Changing a minibinder against a bacterial ParB/Sulfiredoxin domain

A tryptophan, the only one in the target chain, lies on a strand within the binding site, among acidic and hydrophobic neighbours. The target is a bacterial ParB/Sulfiredoxin domain-containing protein, and the binder was a 65-residue miniprotein. All structures and binding changes here were computed, not measured in the lab.

Target sequence: MIYKGFLYLDMFSIKIDNNIIKNINLLDIELLHPHEKVIVNKKEILKQNLKYKDNHVIISSIIVCEQSNTIIDGHHRYFALKELGLKKIPVTFINYFSEKIKTDSKNSYSKYDIIKNAKNGNLYEPKSTKHLIYCEEELDWFPITLISTLFNLKLN

Starting binder: QKFELLIARKDGNLYIVYIKDDKPEFLKVEDKESLKDIFKQYFGDFDDEKDIDKIFKLFKKLANR

A model of the two together, with the target as the first chain:
Amino acid sequence: MIYKGFLYLDMFSIKIDNNIIKNINLLDIELLHPHEKVIVNKKEILKQNLKYKDNHVIISSIIVCEQSNTIIDGHHRYFALKELGLKKIPVTFINYFSEKIKTDSKNSYSKYDIIKNAKNGNLYEPKSTKHLIYCEEELDWFPITLISTLFNLKLN
Amino acid sequence: QKFELLIARKDGNLYIVYIKDDKPEFLKVEDKESLKDIFKQYFGDFDDEKDIDKIFKLFKKLANR
């Protein structure tokens, strides 16, 4: 329980299958494998919009397949942080092959294809993939970005 | 546990929560535009209006629970 000292606050997370999130940690950015190119203008806007205050930046975690270190969600964040020179970035490691995670892309790329292309350095065009997660309480699929968590990162 | 997006509810309002110097900080979700701004600023390239609508409807439901 992160906030045990705040007894009168109703704090919670969106309900998802317990076996999806494996770990949340800072990881050496060089260990990650993107699978998708970014839209350069959107990446540059994100770099400008990152709240820089007192040598800190606030950003949500990059969602990563635990088994392969393939980036599943957060390519613009990943490249923006890399260009800002951060050596360690926040990562949410997931069980990517869970049936509660699915792809929703025009091109119907399989999870295996995504990992294979990331490993080989073959990046898909921007916005070629979209990942969804099953929200148990709503009995419906939502963008996987919803399970990332915010970090306050020190720049140095 | 603490691994998902952390949300706080108080008096029918929702907040997205992060930790700064071991203390919680709160980003108020007042309307669809504030949610959109939070996602653009901290979550990156999140500009699909259908996704924002869907997430905002979820947040309104959770705020009133």

The starting design served as the running best, and each variant was made from and compared with the running best of the moment.

Phe3Ile + Arg9Ala + Ile16Arg + Phe59Leu was expected to be a much weaker binder. Arg9, on the binder's first strand, had made a salt bridge and a backbone hydrogen bond with target Asp10, and alanine kept neither. Arg16 and Leu59 lost their predecessors' faint hydrophobic contacts. The binder also moved, leaving its loop residue Ile3 grazing target Tyr52, Ile58 and Asn152. No single change could be blamed.

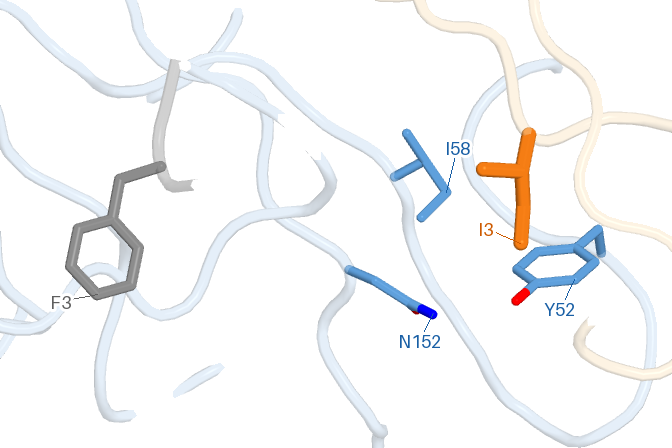
Phe3Ile near target Tyr52, Ile58 and Asn152, with the old binder laid onto the new pose, the old side chain gray, the new one orange and target residues blue. Dashes in these pictures mark polar contacts in a single prediction; the discussion ignores those that don't recur across predictions.

Phe43Tyr + Phe46Gln + Ile55Val + Lys61Arg left predicted binding about the same. In the binder's first helix, Tyr43 kept the ring's contacts with target Ser60, Thr145 and Leu150 and added Ser148, while the loop residue Gln46 lost target Pro143. In the second helix, Val55 still met target Pro143 and Leu146, and Arg61 preserved the salt bridge to target Glu138.

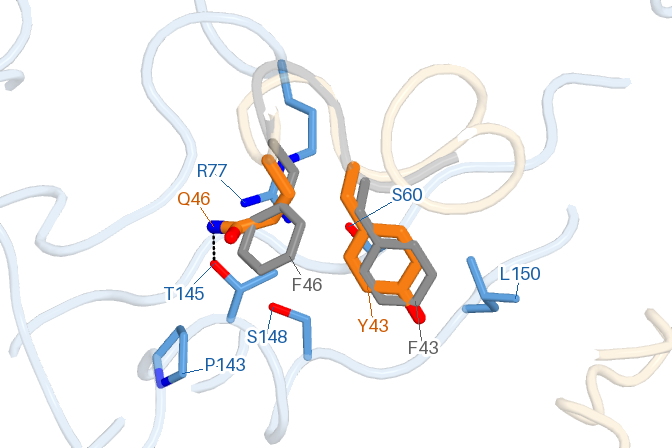
Phe43Tyr and Phe46Gln with target Ser60, Arg77, Pro143, Thr145, Ser148 and Leu150.

Phe3Tyr + Leu14Ile + Ile19Ser + Tyr42Phe was predicted to weaken binding. The binder's Tyr3 settled against target Ile21 and Ile24, its second-strand positions 14 and 19 stayed peripheral, and its first-helix Phe42 kept tyrosine's contacts with target Ile58, Ser60 and Leu150. Binder Asp47 lost a salt bridge to target Lys127, but contacts at the changed positions did not explain the decline.

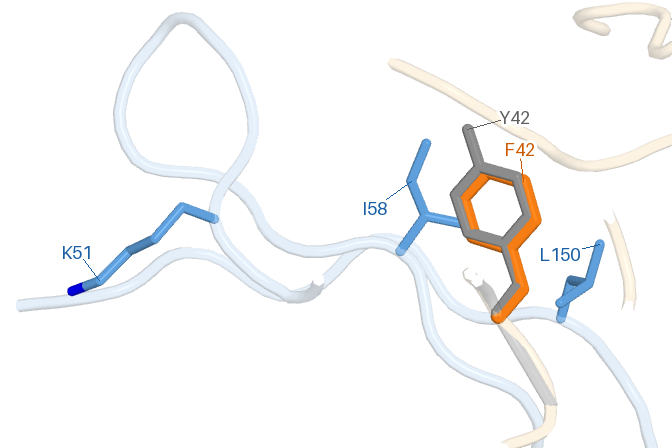
Tyr42Phe beside target Lys51, Ile58 and Leu150.

Gln1Arg + Phe3Gly + Ala8Lys + Arg9Lys was expected to leave affinity unchanged. In the binder's N-terminal loop, Arg1 gained a hydrogen bond to target Asn18, and the Gly3 backbone bonded to target Thr149. Lys8 lay against target Met11 as alanine had, while Lys9 lost arginine's bonds to target Asp10. Either those bonds mattered little or the gains offset them.

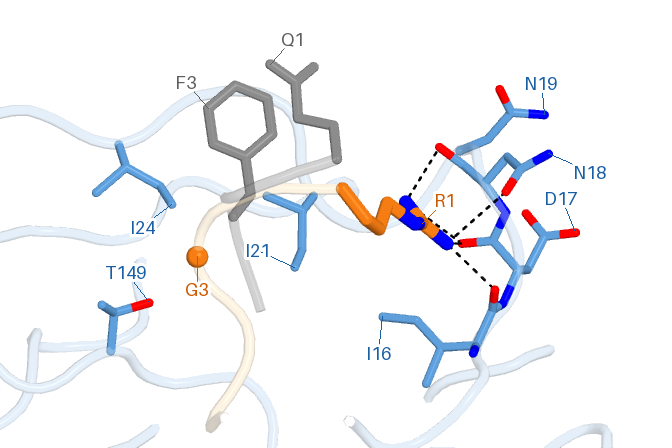
Phe3Gly and Gln1Arg near target Asn18, Ile21, Ile24 and Thr149.

Ile7Val made little difference to predicted binding. Both versions of this first-strand binder residue rested against target Phe12 and paired with its backbone. Valine is also branched and suits strands, so the missing carbon was probably dispensable.

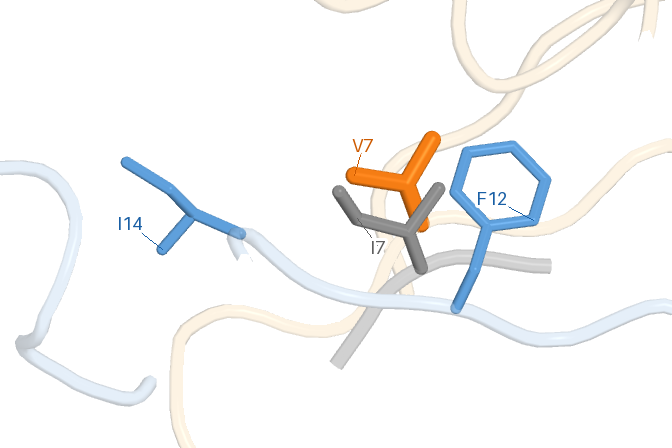
Ile7Val beside target Phe12 and Ile14.

Phe3Pro + Gln41Lys + Tyr42His + Arg65Leu was expected to enhance affinity, and became the running best. In the binder's first helix, Lys41 made firmer contact with target Asn49. His42 gave up target Leu150 but kept the backbone pairing with target Ser60 and added a hydrogen bond to the backbone of target Ile58. A smaller, polar ring may suit that exposed strand backbone, though it was not tested alone. The binder's Pro3 made only glancing contacts, and its terminal Leu65 lost the salt bridge to target Glu137.

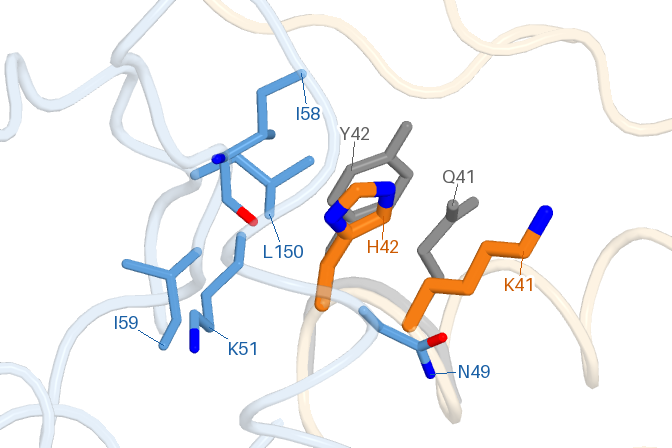
Tyr42His and Gln41Lys with target Asn49, Ile58, Ile59 and Leu150.

With Lys20Arg, predicted binding held steady. On the binder's second strand, arginine kept lysine's contact with target Asn152 and added a salt bridge to target Asp54. An exposed charge pair often gains little over leaving both partners in water, which may have applied here.

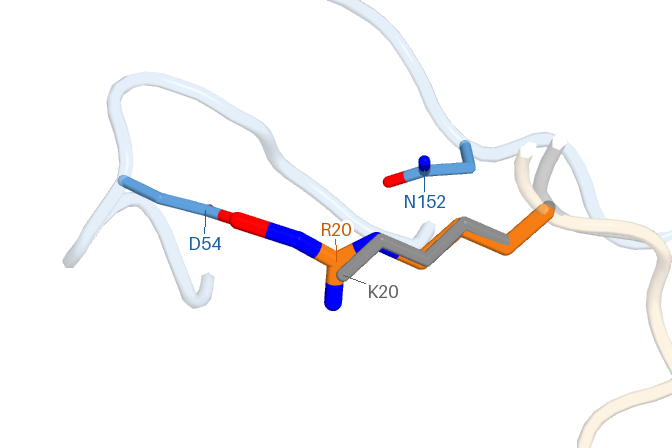
Lys20Arg with target Asp54 and Asn152.

Lys2Arg was expected neither to help nor to hurt. In the binder's N-terminal loop, lysine had brushed target Ile21, Lys22 and Asn23, and arginine merely brushed target Ile24. Neither found an acidic partner.

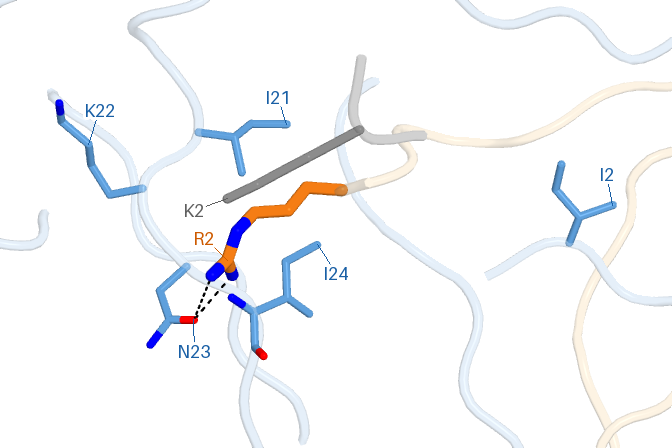
Lys2Arg near target Ile21, Lys22, Asn23 and Ile24.

Gln1Met + Leu5Ile + Leu6Gln + Arg9Lys was expected to bind about as well as the running best. The binder's Met1 reached target Phe6. Its loop residue Ile5 lost target Leu150 but paired with the backbone of target Leu146 as well as Ser148. On the first strand, Gln6 lay against target Met11 as leucine had, and Lys9 again lost the bonds to target Asp10.

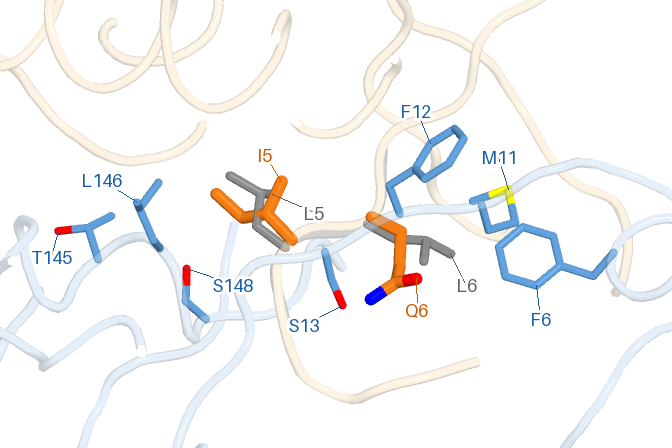
Leu5Ile and Leu6Gln with target Met11, Ser13, Leu146 and Ser148.

Gln1Met alone had no appreciable effect on predicted affinity. Glutamine at the binder's tip had only grazed target Ile16, and methionine found no lasting partner, as might be expected of a mobile chain end.

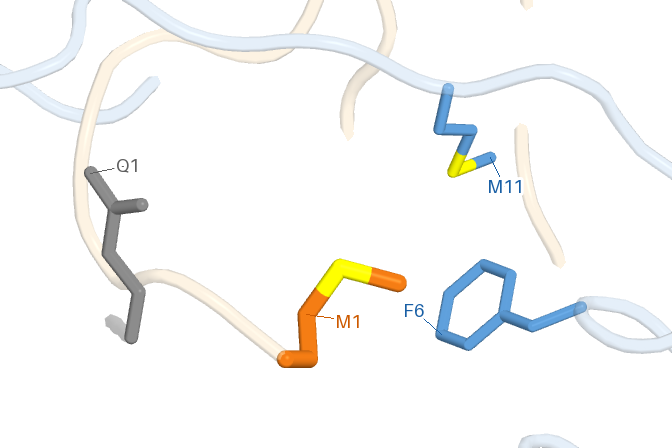
Gln1Met with target Phe6 and Met11, the old binder laid onto the new pose.

Pro3Phe + Val17Asn + Lys40Glu + Leu58Lys was predicted to weaken binding sharply. Leu58, in the binder's second helix, had nestled against target Ile14, Glu138 and Phe142. Lysine kept those neighbours, reached target Cys135 and formed a salt bridge with Glu138, but bringing a charge among hydrophobic groups may have been costly. Binder Asn17 likewise put a polar group against target Met11, while Glu40 stayed peripheral. Binder Phe3 leaned on target Ile24, and nearby Leu5 lost its backbone bond to target Ser148. These possible causes could not be separated.

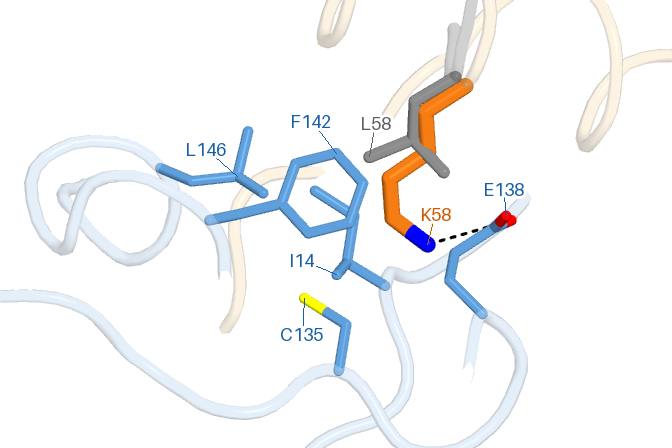
Leu58Lys among target Ile14, Cys135, Glu138, Phe142 and Leu146.

Glu4Gly was expected to be a stronger binder, and became the running best. In the binder's N-terminal loop, glutamate had hydrogen-bonded to target Ser13 and Thr149 while lying against target Ile14, Ile16, Ile21 and Ile147. Glycine kept only a backbone bond to Ser13, and binder Leu5 gained one too. Removing a charge from this greasy patch, or letting the loop bend more freely, probably outweighed the lost contacts.

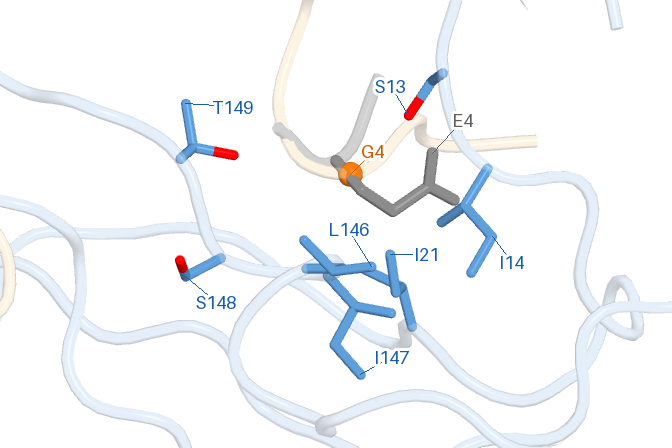
Glu4Gly with target Ser13, Ile14, Ile21, Ile147 and Thr149.

Leu5Thr + Leu6Gln + Ile7Val + Phe46Val was predicted to strengthen binding, and was carried forward as the running best. The binder's Thr5 lost contact with target Ser13 and Leu150, but kept the backbone pairing with target Leu146 and Ser148 and added hydroxyl bonds to those same backbones. Binder Gln6 met target Met11 and hydrogen-bonded to Ser13, Val7 rested against target Phe12, and Val46 kept phenylalanine's contact with target Thr145. The added polar bonds may have helped, but the credit belonged to the set.

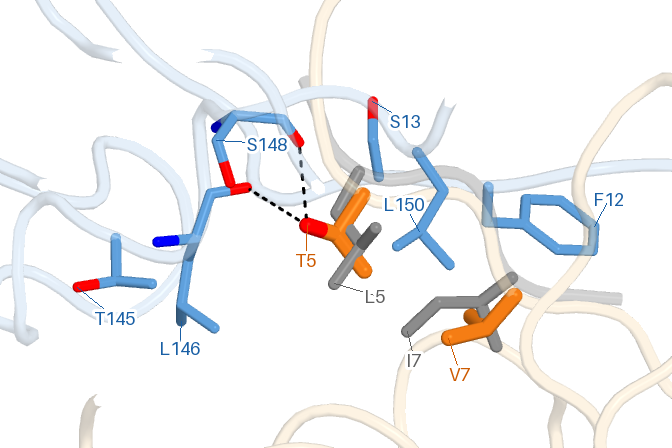
Leu5Thr and Ile7Val with target Phe12, Ser13, Leu146, Ser148 and Leu150.

Asp22Asn left predicted affinity much as it was. This binder loop residue stayed against target Tyr3 and gained a backbone hydrogen bond to it, suggesting that its charge mattered little.

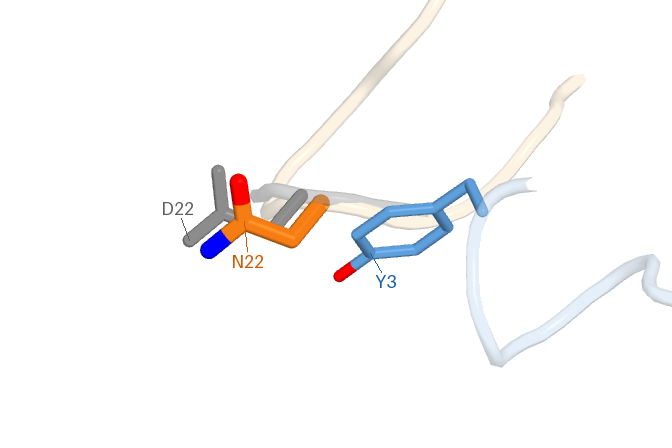
Asp22Asn beside target Tyr3.

For Lys2Met, predicted binding was essentially unchanged. Both residues in this binder loop position bonded to target Thr149 through the backbone, which probably made the side chain unimportant.

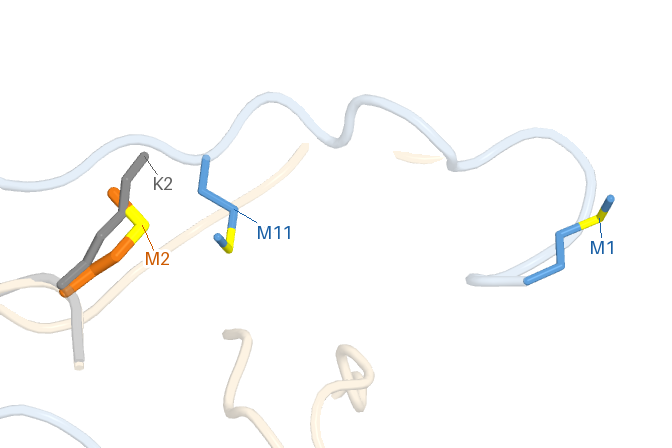
Lys2Met with target Met1 and Met11.

Gln1Met + Thr5Val + Asp45Ser + Leu62Lys was expected to match the running best in affinity. Binder Met1 kept glutamine's contacts with target Thr149 and Phe151. Val5 lost the hydroxyl bonds but kept the backbone pairing and rested against target Leu146, so the hydroxyl appeared replaceable. In the loop between the binder's helices, Ser45 traded a salt bridge with target Arg77, and an unfavourable approach to target Asp73, for a hydrogen bond to target Thr145. Second-helix Lys62 left target Ser13 for Phe12 and a salt bridge with Glu137.

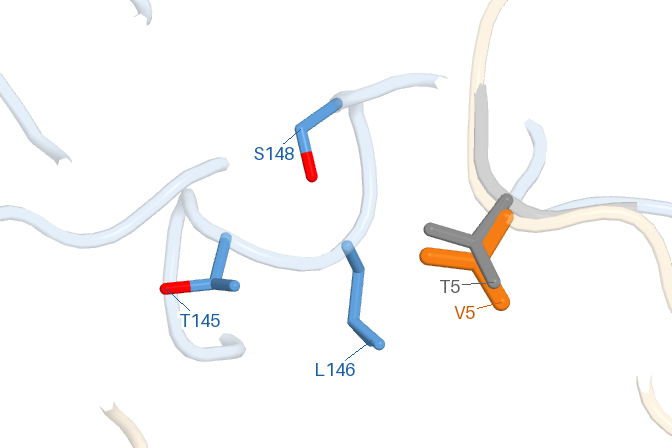
Thr5Val beside target Thr145, Leu146 and Ser148.

The best design overall carried Phe3Pro + Glu4Gly + Leu5Thr + Leu6Gln + Ile7Val + Gln41Lys + Tyr42His + Phe46Val + Arg65Leu. It was expected to be a much stronger binder than the start, with a confidently predicted interface.

Final binder: QKPGTQVARKDGNLYIVYIKDDKPEFLKVEDKESLKDIFKKHFGDVDDEKDIDKIFKLFKKLANL

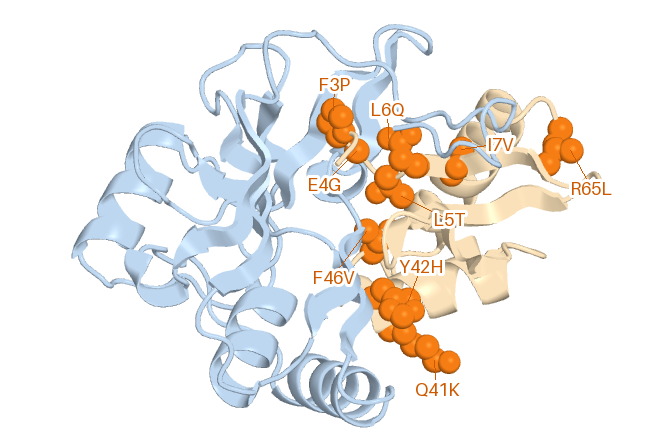
The final complex, with the target pale blue, the binder pale orange and side chains that differ from the start as orange spheres.

Against this target, the predictions favor an N-terminal segment that binds largely through its backbone, along target Leu146 to Thr149 and Phe12. That means glycine at binder position 4, the only improvement traced to one change, with threonine or valine at 5 and valine or isoleucine at 7. They also favor a first helix with histidine at 42, facing the backbone of target Ile58 and Ser60, and an aromatic ring at 43 against target Thr145 and Leu150.

In the binder's second helix, the favored design kept hydrophobic residues at 55, 58 and 59 over the patch formed by target Ile14, Phe142, Pro143 and Leu146. Around it, binder Asp51, Lys54 and Lys61 paired with target Lys130, Asp140 and Glu138, and Lys54 also bonded to the backbone of the target's lone tryptophan, Trp141. Positions 51 and 54 were never varied, so their importance is inferred from contacts alone.

The predictions argue against glutamate at binder position 4 and, less certainly, against lysine at 58 or asparagine at 17, where the target offers hydrophobic surface. Single swaps at binder positions 1, 2, 20 and 22 brought no predicted gain, even when they added a salt bridge or hydrogen bond.